User: Which surface of this gammaproteobacterial HPt domain-containing protein does the nanobody cover?

Target: MIDKQKFQEIKEIMGDGFDDFIKLFLQELQADIDILQHTADFDIIHLKAHSQKSSCLLMGAIELADIFLHIEQLAKDKKNVVKLIDKLPVLLKKISQIL

Starting nanobody: QVQLQESGGGLVQAGGSLRLSCAASGSDFTIPVHGWYRQAPGKEREFVAGIAGPSLTVYADSVKGRFTISRDNDTVYLQMNSLKPEDTAVYYCAALAWPRGNSPTRTSYWGQGTQVTVSS

Predicted complex (target, then binder):
């Protein structure tokens, strides 16, 4: 779920700001999931999925990053993404409980 | 190996502004995470601001609304507005770098610091 080595490396740089950083990451992830659930604009979907894939890779959230990668690929081709987007709330809940 | 070089420090009147820069040099790296720290005489080094990826930014409470961290490629900036005498410190750049090649381990680096002095 989360790569603990990558997690610890970020904490070393973020210092006392680490808890705020995690809170921001989760808040922006939730906000983007909400957008993805309510938009039909494939350019917005592609942009948000690309951004969140990068953030999830940084945090070591590999499973989330993989789903965002596939959403990004499908959105680029203007293909249906609803089934993948529907997986995101459950995974966000799991990550929030670990963090 | 990555080297970090801070610049932009100096003497400024209270209420003034400064912009610090931190340039990274070295071979074959990417830097996904940067931070700014500061240390005043007789105090412990404290976190000021951090940035991860293009836009995940966090700030210490003491600088929120006055300082802005940003980055352009491998250069990170700290725009410091409405400076107070309490902001007087040596400011350090920190970075988490991913070396390219056969090394999978991310490594943290620190600069030498730049002095910021805010007079009343």
């Amino acid at each position: 779920m989360i790569d603990k080595q990558k997690f610890q490396e970020i904490k070393e740089i973020m210092g006392d700001g680490f808890d705020d950083f995690i809170k921001l990451f989760l808040q922006e992830l939730q906000a983007d999931i909400d957008i993805l659930q309510h938009t039909a604009d494939f350019d917005i979907i592609h942009l948000k999925a690309h951004s969140q894939k990068s953030s999830c890779l940084l945090m070591g959230a590999i499973e989330l990053a993989d789903i965002f990668l596939h959403i990004e690929q499908l959105a680029k081709d203007k293909k249906n993404v609803v089934k993948l987007i529907d997986k995101l709330p459950v995974l966000l809940k799991k990550i929030s409980q670990i963090l | 190996q990555v080297q970090l070089q801070e610049s932009g420090g100096g003497l400024v009147q209270a209420g003034g502004s400064l912009r610090l820069s931190c340039a990274a040099s070295g071979s074959d790296f990417t830097i996904p995470v940067h931070g700014w720290y500061r240390q005043a005489p007789g105090k412990e080094r404290e976190f000021v601001a951090g940035i991860a990826g293009p836009s995940l930014t966090v700030y210490a409470d003491s600088v929120k609304g006055r300082f802005t961290i940003s980055r352009d490629n491998d250069t990170v900036y700290l725009q410091m507005n409405s400076l107070k005498p309490e902001d007087t410190a040596v400011y350090y750049c920190a970075a988490l770098a991913w070396p390219r090649g056969n090394s999978p381990t991310r490594t943290s680096y620190w600069g030498q610091g730049t002095q910021v002095t805010v007079s009343s």

Advisor: It covers a mostly helical face, where the target's hydrophobic Ile10, Ile13, Met14, Phe21 and Leu58 lie alongside acidic Glu9, Glu12, Asp20 and Glu28. Numbering is sequential along each chain, not by antibody convention. Every structure and effect on binding here is computed rather than measured.

User: The first round changes binder Gly50 to Val, in CDR2. What happens?

Advisor: Gly50 grazes target Met14. Predicted affinity decreases sharply. No reliable pose emerges, perhaps because a branched side chain has no room here.

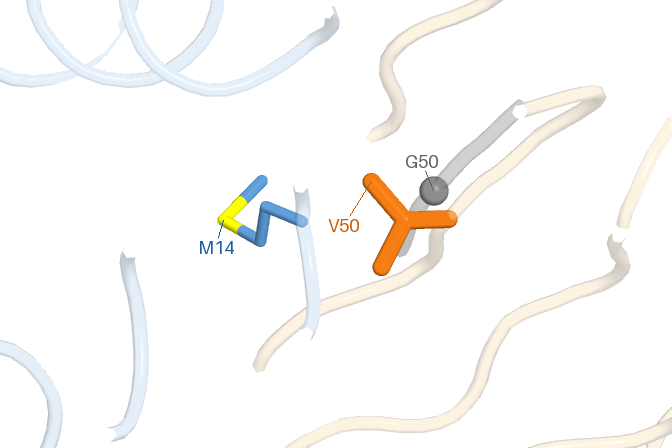
Gly50 to Val beside target Met14, with old side chains gray, new ones orange and target residues blue. In every panel, a dashed line is a polar contact in that particular model; a bond that most other predictions lack is treated as absent in the text.

User: What about Gly50 to Ser with Gly53 to Glu?

Advisor: These CDR2 glycines lightly touch target Met14 and Leu58, respectively. The pair is expected to hurt badly. The pose is uncertain; even serine may crowd position 50, though either change could be responsible.

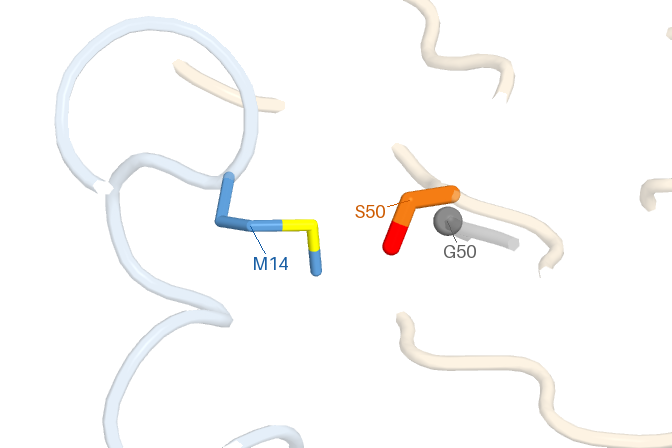
Gly50 to Ser beside target Met14.

User: And Val58 to Phe, also in CDR2?

Advisor: Val58 rests against target Asp20 and Phe21. The change is predicted to diminish binding greatly. The nanobody has no dependable placement, suggesting that the ring is too bulky.

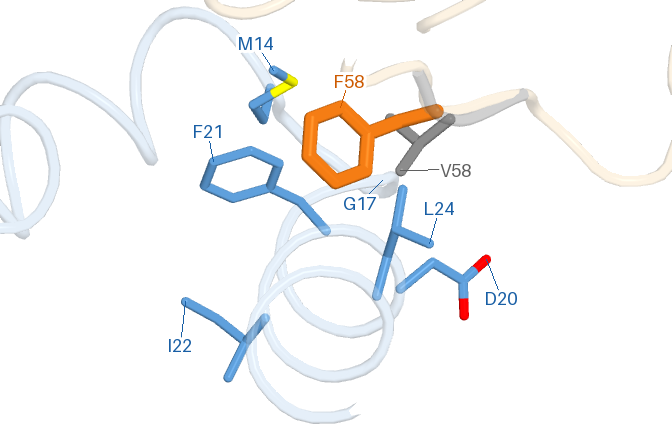
Val58 to Phe, overlaid on the earlier pose, near target Asp20 and Phe21.

User: How does Val33 to Ala fare in CDR1?

Advisor: Val33 sits against target Ile13 and Leu58. Predicted affinity increases, making this the running best. Alanine only skims those residues and target Ile10 and Met14, but its smaller size may let the framework settle. Binder Tyr37 gains a hydrogen bond to the target's Glu12 backbone, Phe47 meets target Asp16, and Lys64 forms a salt bridge with target Asp20.

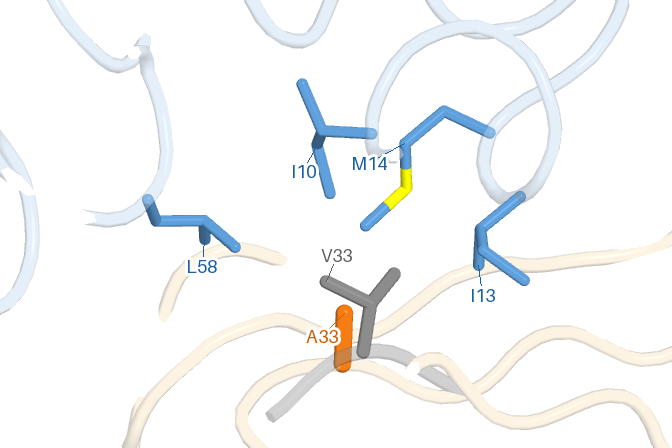
Val33 to Ala among target Ile10, Ile13, Met14 and Leu58.

User: Keeping Ala33, what does Trp98 to Phe do in CDR3?

Advisor: Trp98 lies against target Leu57 and Leu58. The swap is predicted to be very harmful. Phenylalanine holds no lasting contact, so the larger indole probably provides the reach to these leucines.

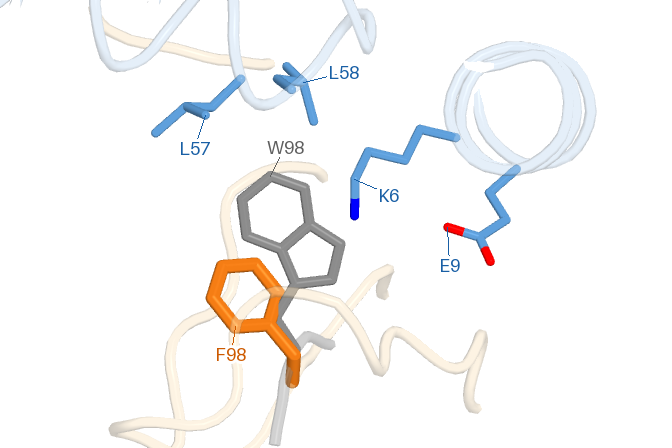
Trp98 to Phe near target Leu57 and Leu58.

User: Suppose Pro32 to Tyr comes with Ser108 to Asn?

Advisor: Pro32 in CDR1 contacts target Leu58, while Ser108 in CDR3 brushes target Glu12 and Ile13. Together the changes are expected to hurt. Tyr32 keeps its partner, and Asn108 hydrogen-bonds to Glu12 and meets Ile13. However, binder Trp98 loses Leu58 and binder Thr107 loses target Glu9, which may outweigh the gains. Neither change can be blamed alone.

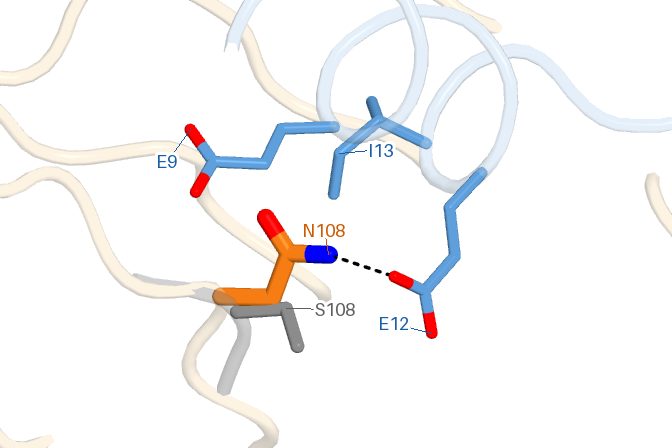
Ser108 to Asn near target Glu9, Glu12 and Ile13.

User: What of Ala33 to Gly with Gly35 to Tyr, in CDR1?

Advisor: Both positions skim target Ile13, and Ala33 also grazes target Ile10, Met14 and Leu58. Predicted affinity decreases steeply, with no trustworthy pose. Tyrosine may crowd the interface, or the new glycine may loosen the loop.

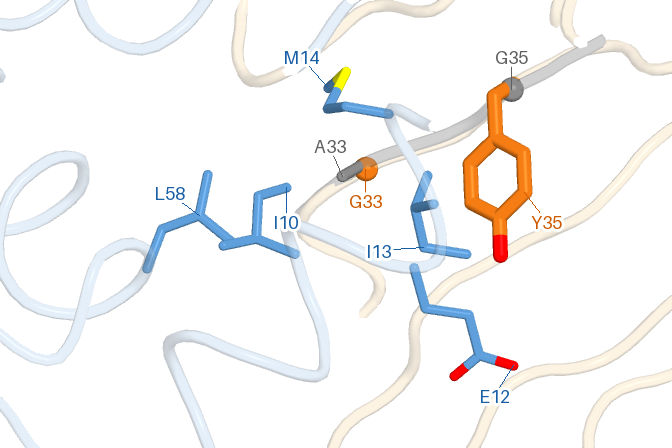
Ala33 to Gly and Gly35 to Tyr, overlaid on the earlier pose, near target Ile13 and Met14.

User: And binder Ser55 to Thr with Leu56 to Arg, in CDR2?

Advisor: The serine brushes target Glu28, and Leu56 lies against target Phe21, Leu24 and Glu28. This pair is predicted to boost binding and joins the running best. Thr55 makes no stable contact. Arg56 stays against Phe21, forms a salt bridge with Glu28 and hydrogen-bonds to the target's own Ser55. Its greasy stem and charged tip plausibly explain the gain, though the round does not isolate it.

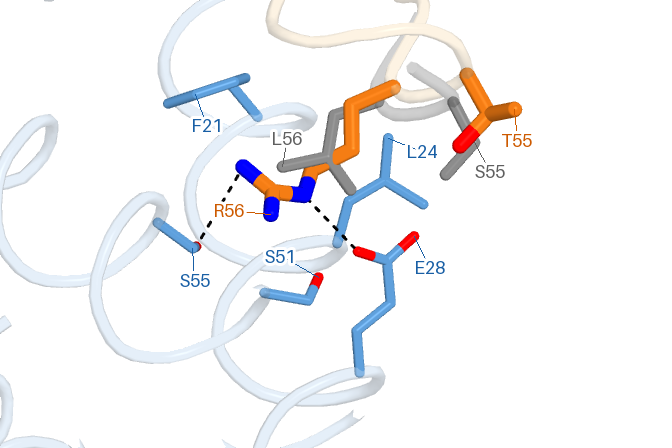
Leu56 to Arg and Ser55 to Thr near target Phe21, Glu28 and Ser55.

User: On that design, what does Gly50 to Tyr do?

Advisor: Gly50 still just reaches target Met14. Tyrosine is expected to hurt severely. As with valine and serine, no convincing pose results, consistent with a site too tight for a side chain.

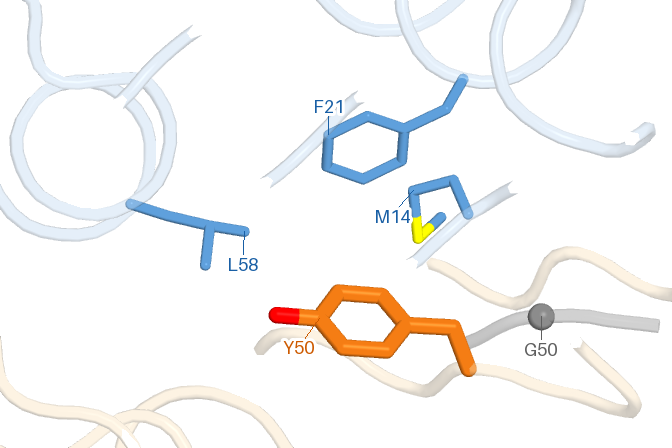
Gly50 to Tyr near target Met14, Phe21 and Leu58.

User: How about Arg106 to Ser in CDR3?

Advisor: In the running best, Arg106 has no consistent target partner. The change is predicted to be harmless but is not kept. Serine hydrogen-bonds to target Glu9, apparently too little to matter alone.

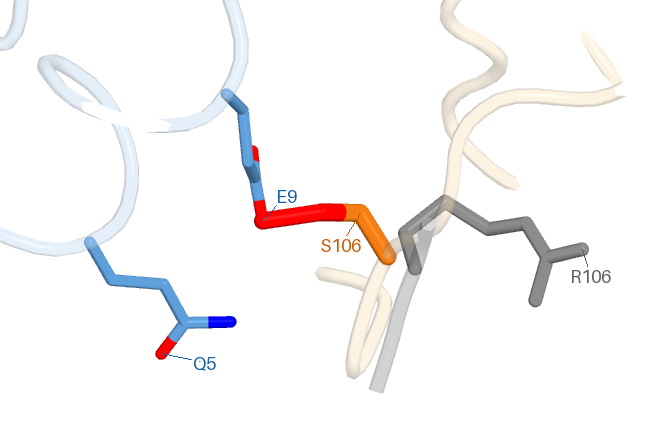
Arg106 to Ser near target Gln5 and Glu9.

User: What follows from Arg56 to Tyr with Leu96 to Ala?

Advisor: Arg56 engages target Phe21, Glu28 and Ser55; Leu96 in CDR3 covers target Glu9, Ile10 and Ile13. Predicted affinity decreases greatly. Tyr56 spreads onto target Leu24, Phe25 and Met59 but lacks arginine's salt bridge and hydrogen bond. Ala96 gives up Ile10, and binder Lys64 loses its salt bridge too. Any of these losses could contribute.

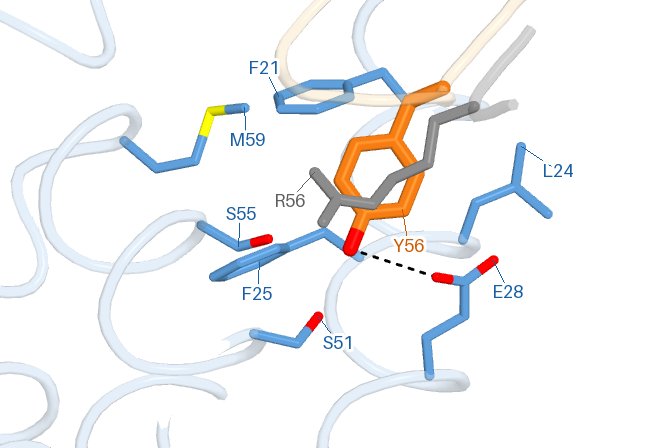
Arg56 to Tyr near target Phe21, Leu24, Phe25 and Glu28.

User: And Trp98 to Phe with Arg106 to Glu?

Advisor: Trp98 covers target Leu57 and Leu58, while Arg106 lacks a regular partner. The combination is predicted to be very harmful. Phe98 merely grazes target Lys6; Glu106 forms a salt bridge with that lysine but approaches the like-charged target Glu9. Lost leucine packing is again a likely cause.

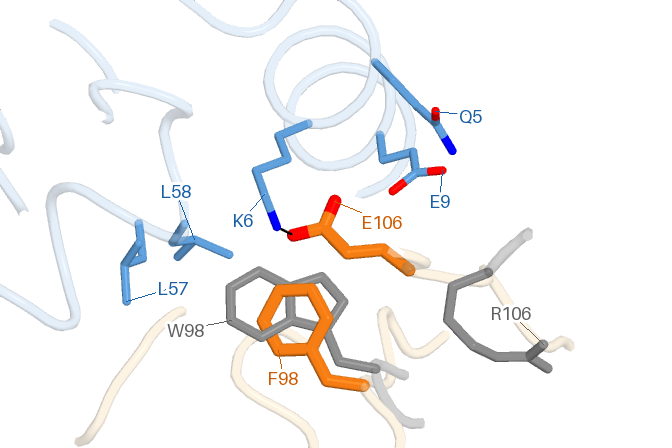
Trp98 to Phe and Arg106 to Glu near target Lys6, Glu9, Leu57 and Leu58.

User: What about Gly35 to Met with Tyr59 to Ala?

Advisor: Gly35 lightly touches target Ile13, as Tyr59 in CDR2 does target Asp20. These changes are predicted to diminish binding sharply. The pose is unresolved; bulk at position 35 is again suspect, though removing the tyrosine may matter too.

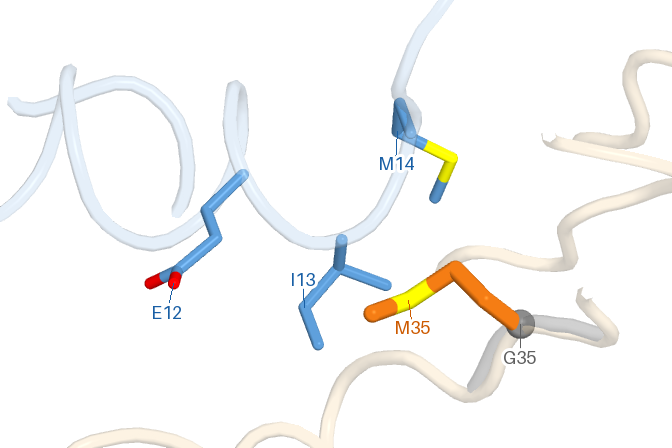
Gly35 to Met, overlaid on the earlier pose, near target Glu12, Ile13 and Met14.

User: What if Arg106 to Ser accompanies Ser108 to Asn?

Advisor: Arg106 has no settled contact, and Ser108 skims target Glu12 and Ile13. The pair is predicted to be helpful and enters the running best. Ser106 hydrogen-bonds to target Glu9, while Asn108 bonds to Glu12 and the Glu9 backbone and rests on Ile13. Binder Val58, Leu96 and Trp110 gain packing, although Tyr37 loses bonds to the target backbone at Ile13 and Gly15. Since Ser106 alone is neutral, asparagine's longer, polar side chain probably supplies the gain in this setting, despite the earlier setback alongside Tyr32.

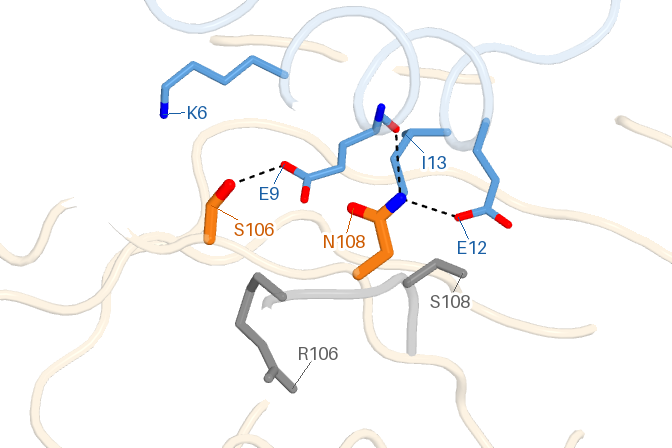
Arg106 to Ser and Ser108 to Asn near target Glu9, Glu12 and Ile13.

User: From there, how do Pro32 to Met and Pro104 to Tyr fare?

Advisor: Pro32 rests on target Leu58, and Pro104 in CDR3 brushes target Lys6. Predicted affinity holds about level, so neither is kept. Tyr104 gains target Leu57 while Met32 eases off Leu58, possibly an even trade.

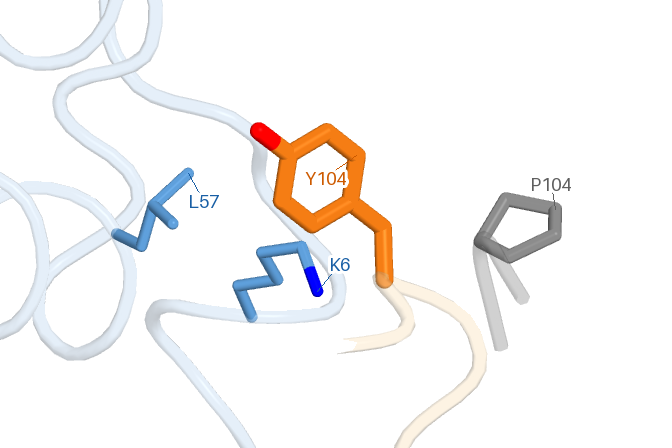
Pro104 to Tyr near target Lys6 and Leu57.

User: And Ser103 to Pro in CDR3?

Advisor: Ser103 has no persistent target contact. Proline is expected to make little difference and is not adopted. It only grazes target Lys6 and Leu57, probably too lightly to count.

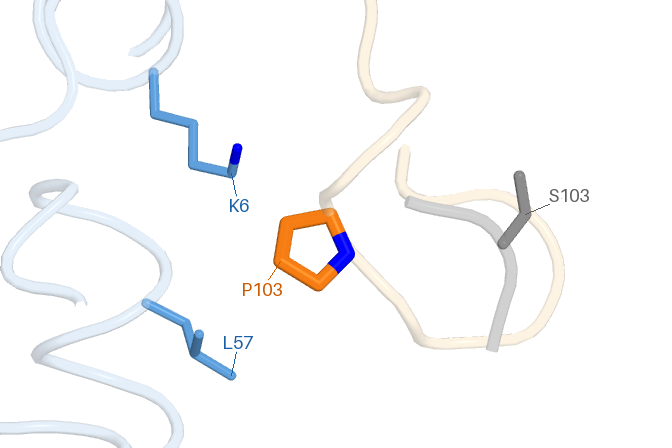
Ser103 to Pro near target Lys6 and Leu57, with the old binder overlaid on the new pose.

User: What about His34 to Phe together with Ser103 to Pro?

Advisor: His34 in CDR1 skims target Ile13 and Met14; Ser103 has no fixed partner. The pair is predicted to be harmless, and the running best stands. Phe34 brushes Ile13, while Pro103 meets target Leu57 and makes a backbone hydrogen bond to target Lys6. The contacts do not explain why no gain follows.

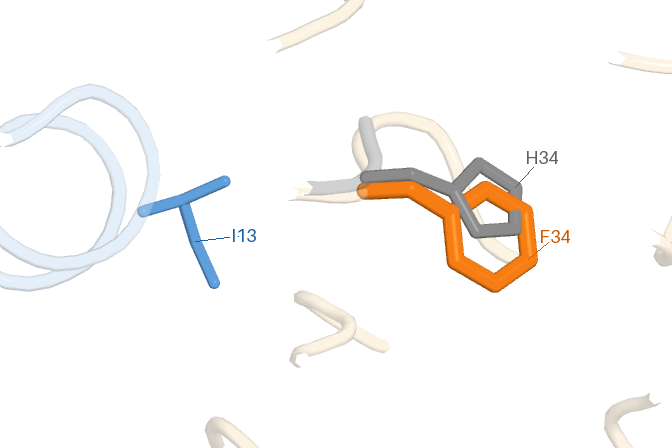
His34 to Phe beside target Ile13.

User: And Ser103 to Pro with Thr107 to Ser?

Advisor: Of these CDR3 residues, Ser103 is largely unengaged and Thr107 just reaches target Glu9. Predicted affinity is essentially unchanged, and neither is retained. The replacements keep the same sparse contacts, which likely explains it.

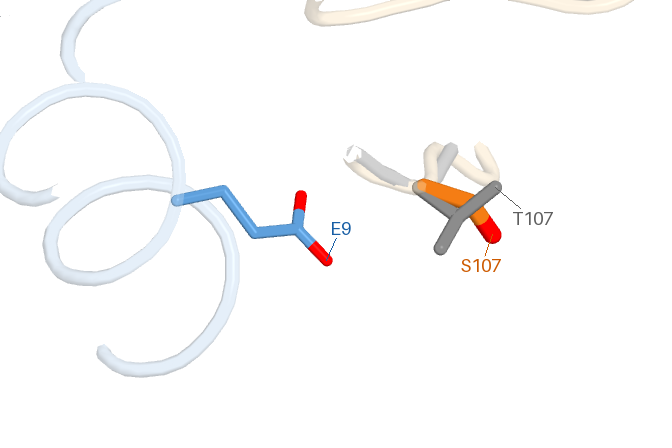
Thr107 to Ser beside target Glu9.

User: How about Leu96 to Tyr with Ser106 to Phe?

Advisor: Leu96 nestles among target Glu9, Ile10, Ile13 and Leu58, and Ser106 hydrogen-bonds to Glu9. The changes are expected to hurt greatly. No credible pose remains; tyrosine may overfill the leucine's site, and phenylalanine lacks serine's hydroxyl.

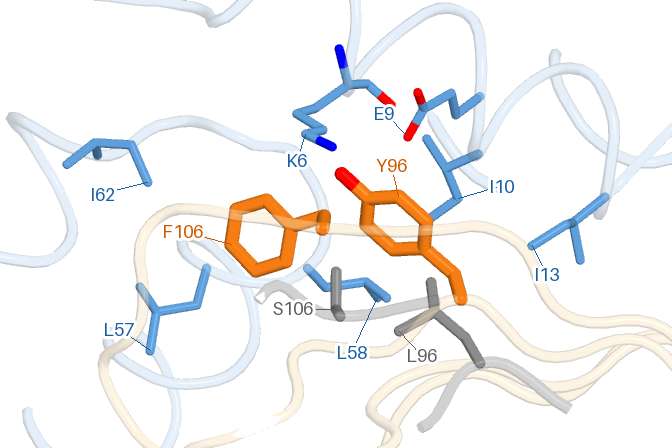
Leu96 to Tyr and Ser106 to Phe near target Glu9, Ile10, Ile13 and Leu58.

User: Which design is best overall?

Advisor: It combines Val33 to Ala, Ser55 to Thr, Leu56 to Arg, Arg106 to Ser and Ser108 to Asn. Its predicted affinity is far above the start's, and its interface is confidently modelled.

Final nanobody: QVQLQESGGGLVQAGGSLRLSCAASGSDFTIPAHGWYRQAPGKEREFVAGIAGPTRTVYADSVKGRFTISRDNDTVYLQMNSLKPEDTAVYYCAALAWPRGNSPTSTNYWGQGTQVTVSS

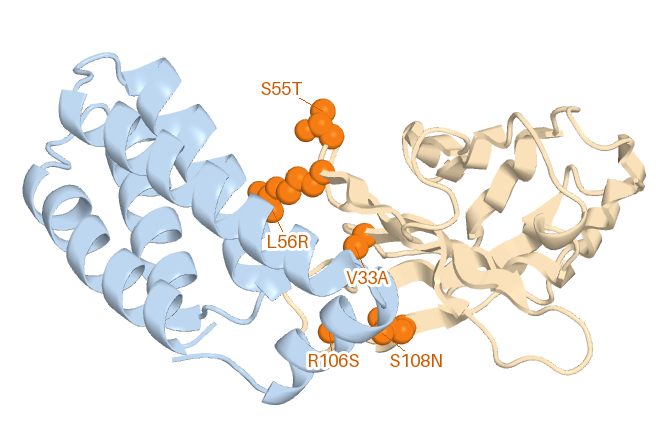
The final complex, with the target pale blue, the binder pale orange and changed side chains as orange spheres.

User: What does this target want from a binder?

Advisor: The predictions favor a close hydrophobic fit with polar partners around it. Binder Leu96 covers target Ile10 and Ile13, the large Trp98 ring spans target Leu57 and Leu58, and binder Phe47, Ala52 and Val58 cover the area around target Met14 and Phe21. For the target's acids, they favor positive Arg56 and Lys64 opposite Glu28 and Asp20, and hydrogen-bonding Ser106 and Asn108 opposite Glu9 and Glu12.

They also favor small binder residues where space seems tight: alanine at 33 and glycine at 35 and 50. They argue against shrinking Trp98 or putting an aromatic ring at binder position 58 and, from paired changes only, against enlarging Gly35 or replacing Arg56 or Leu96.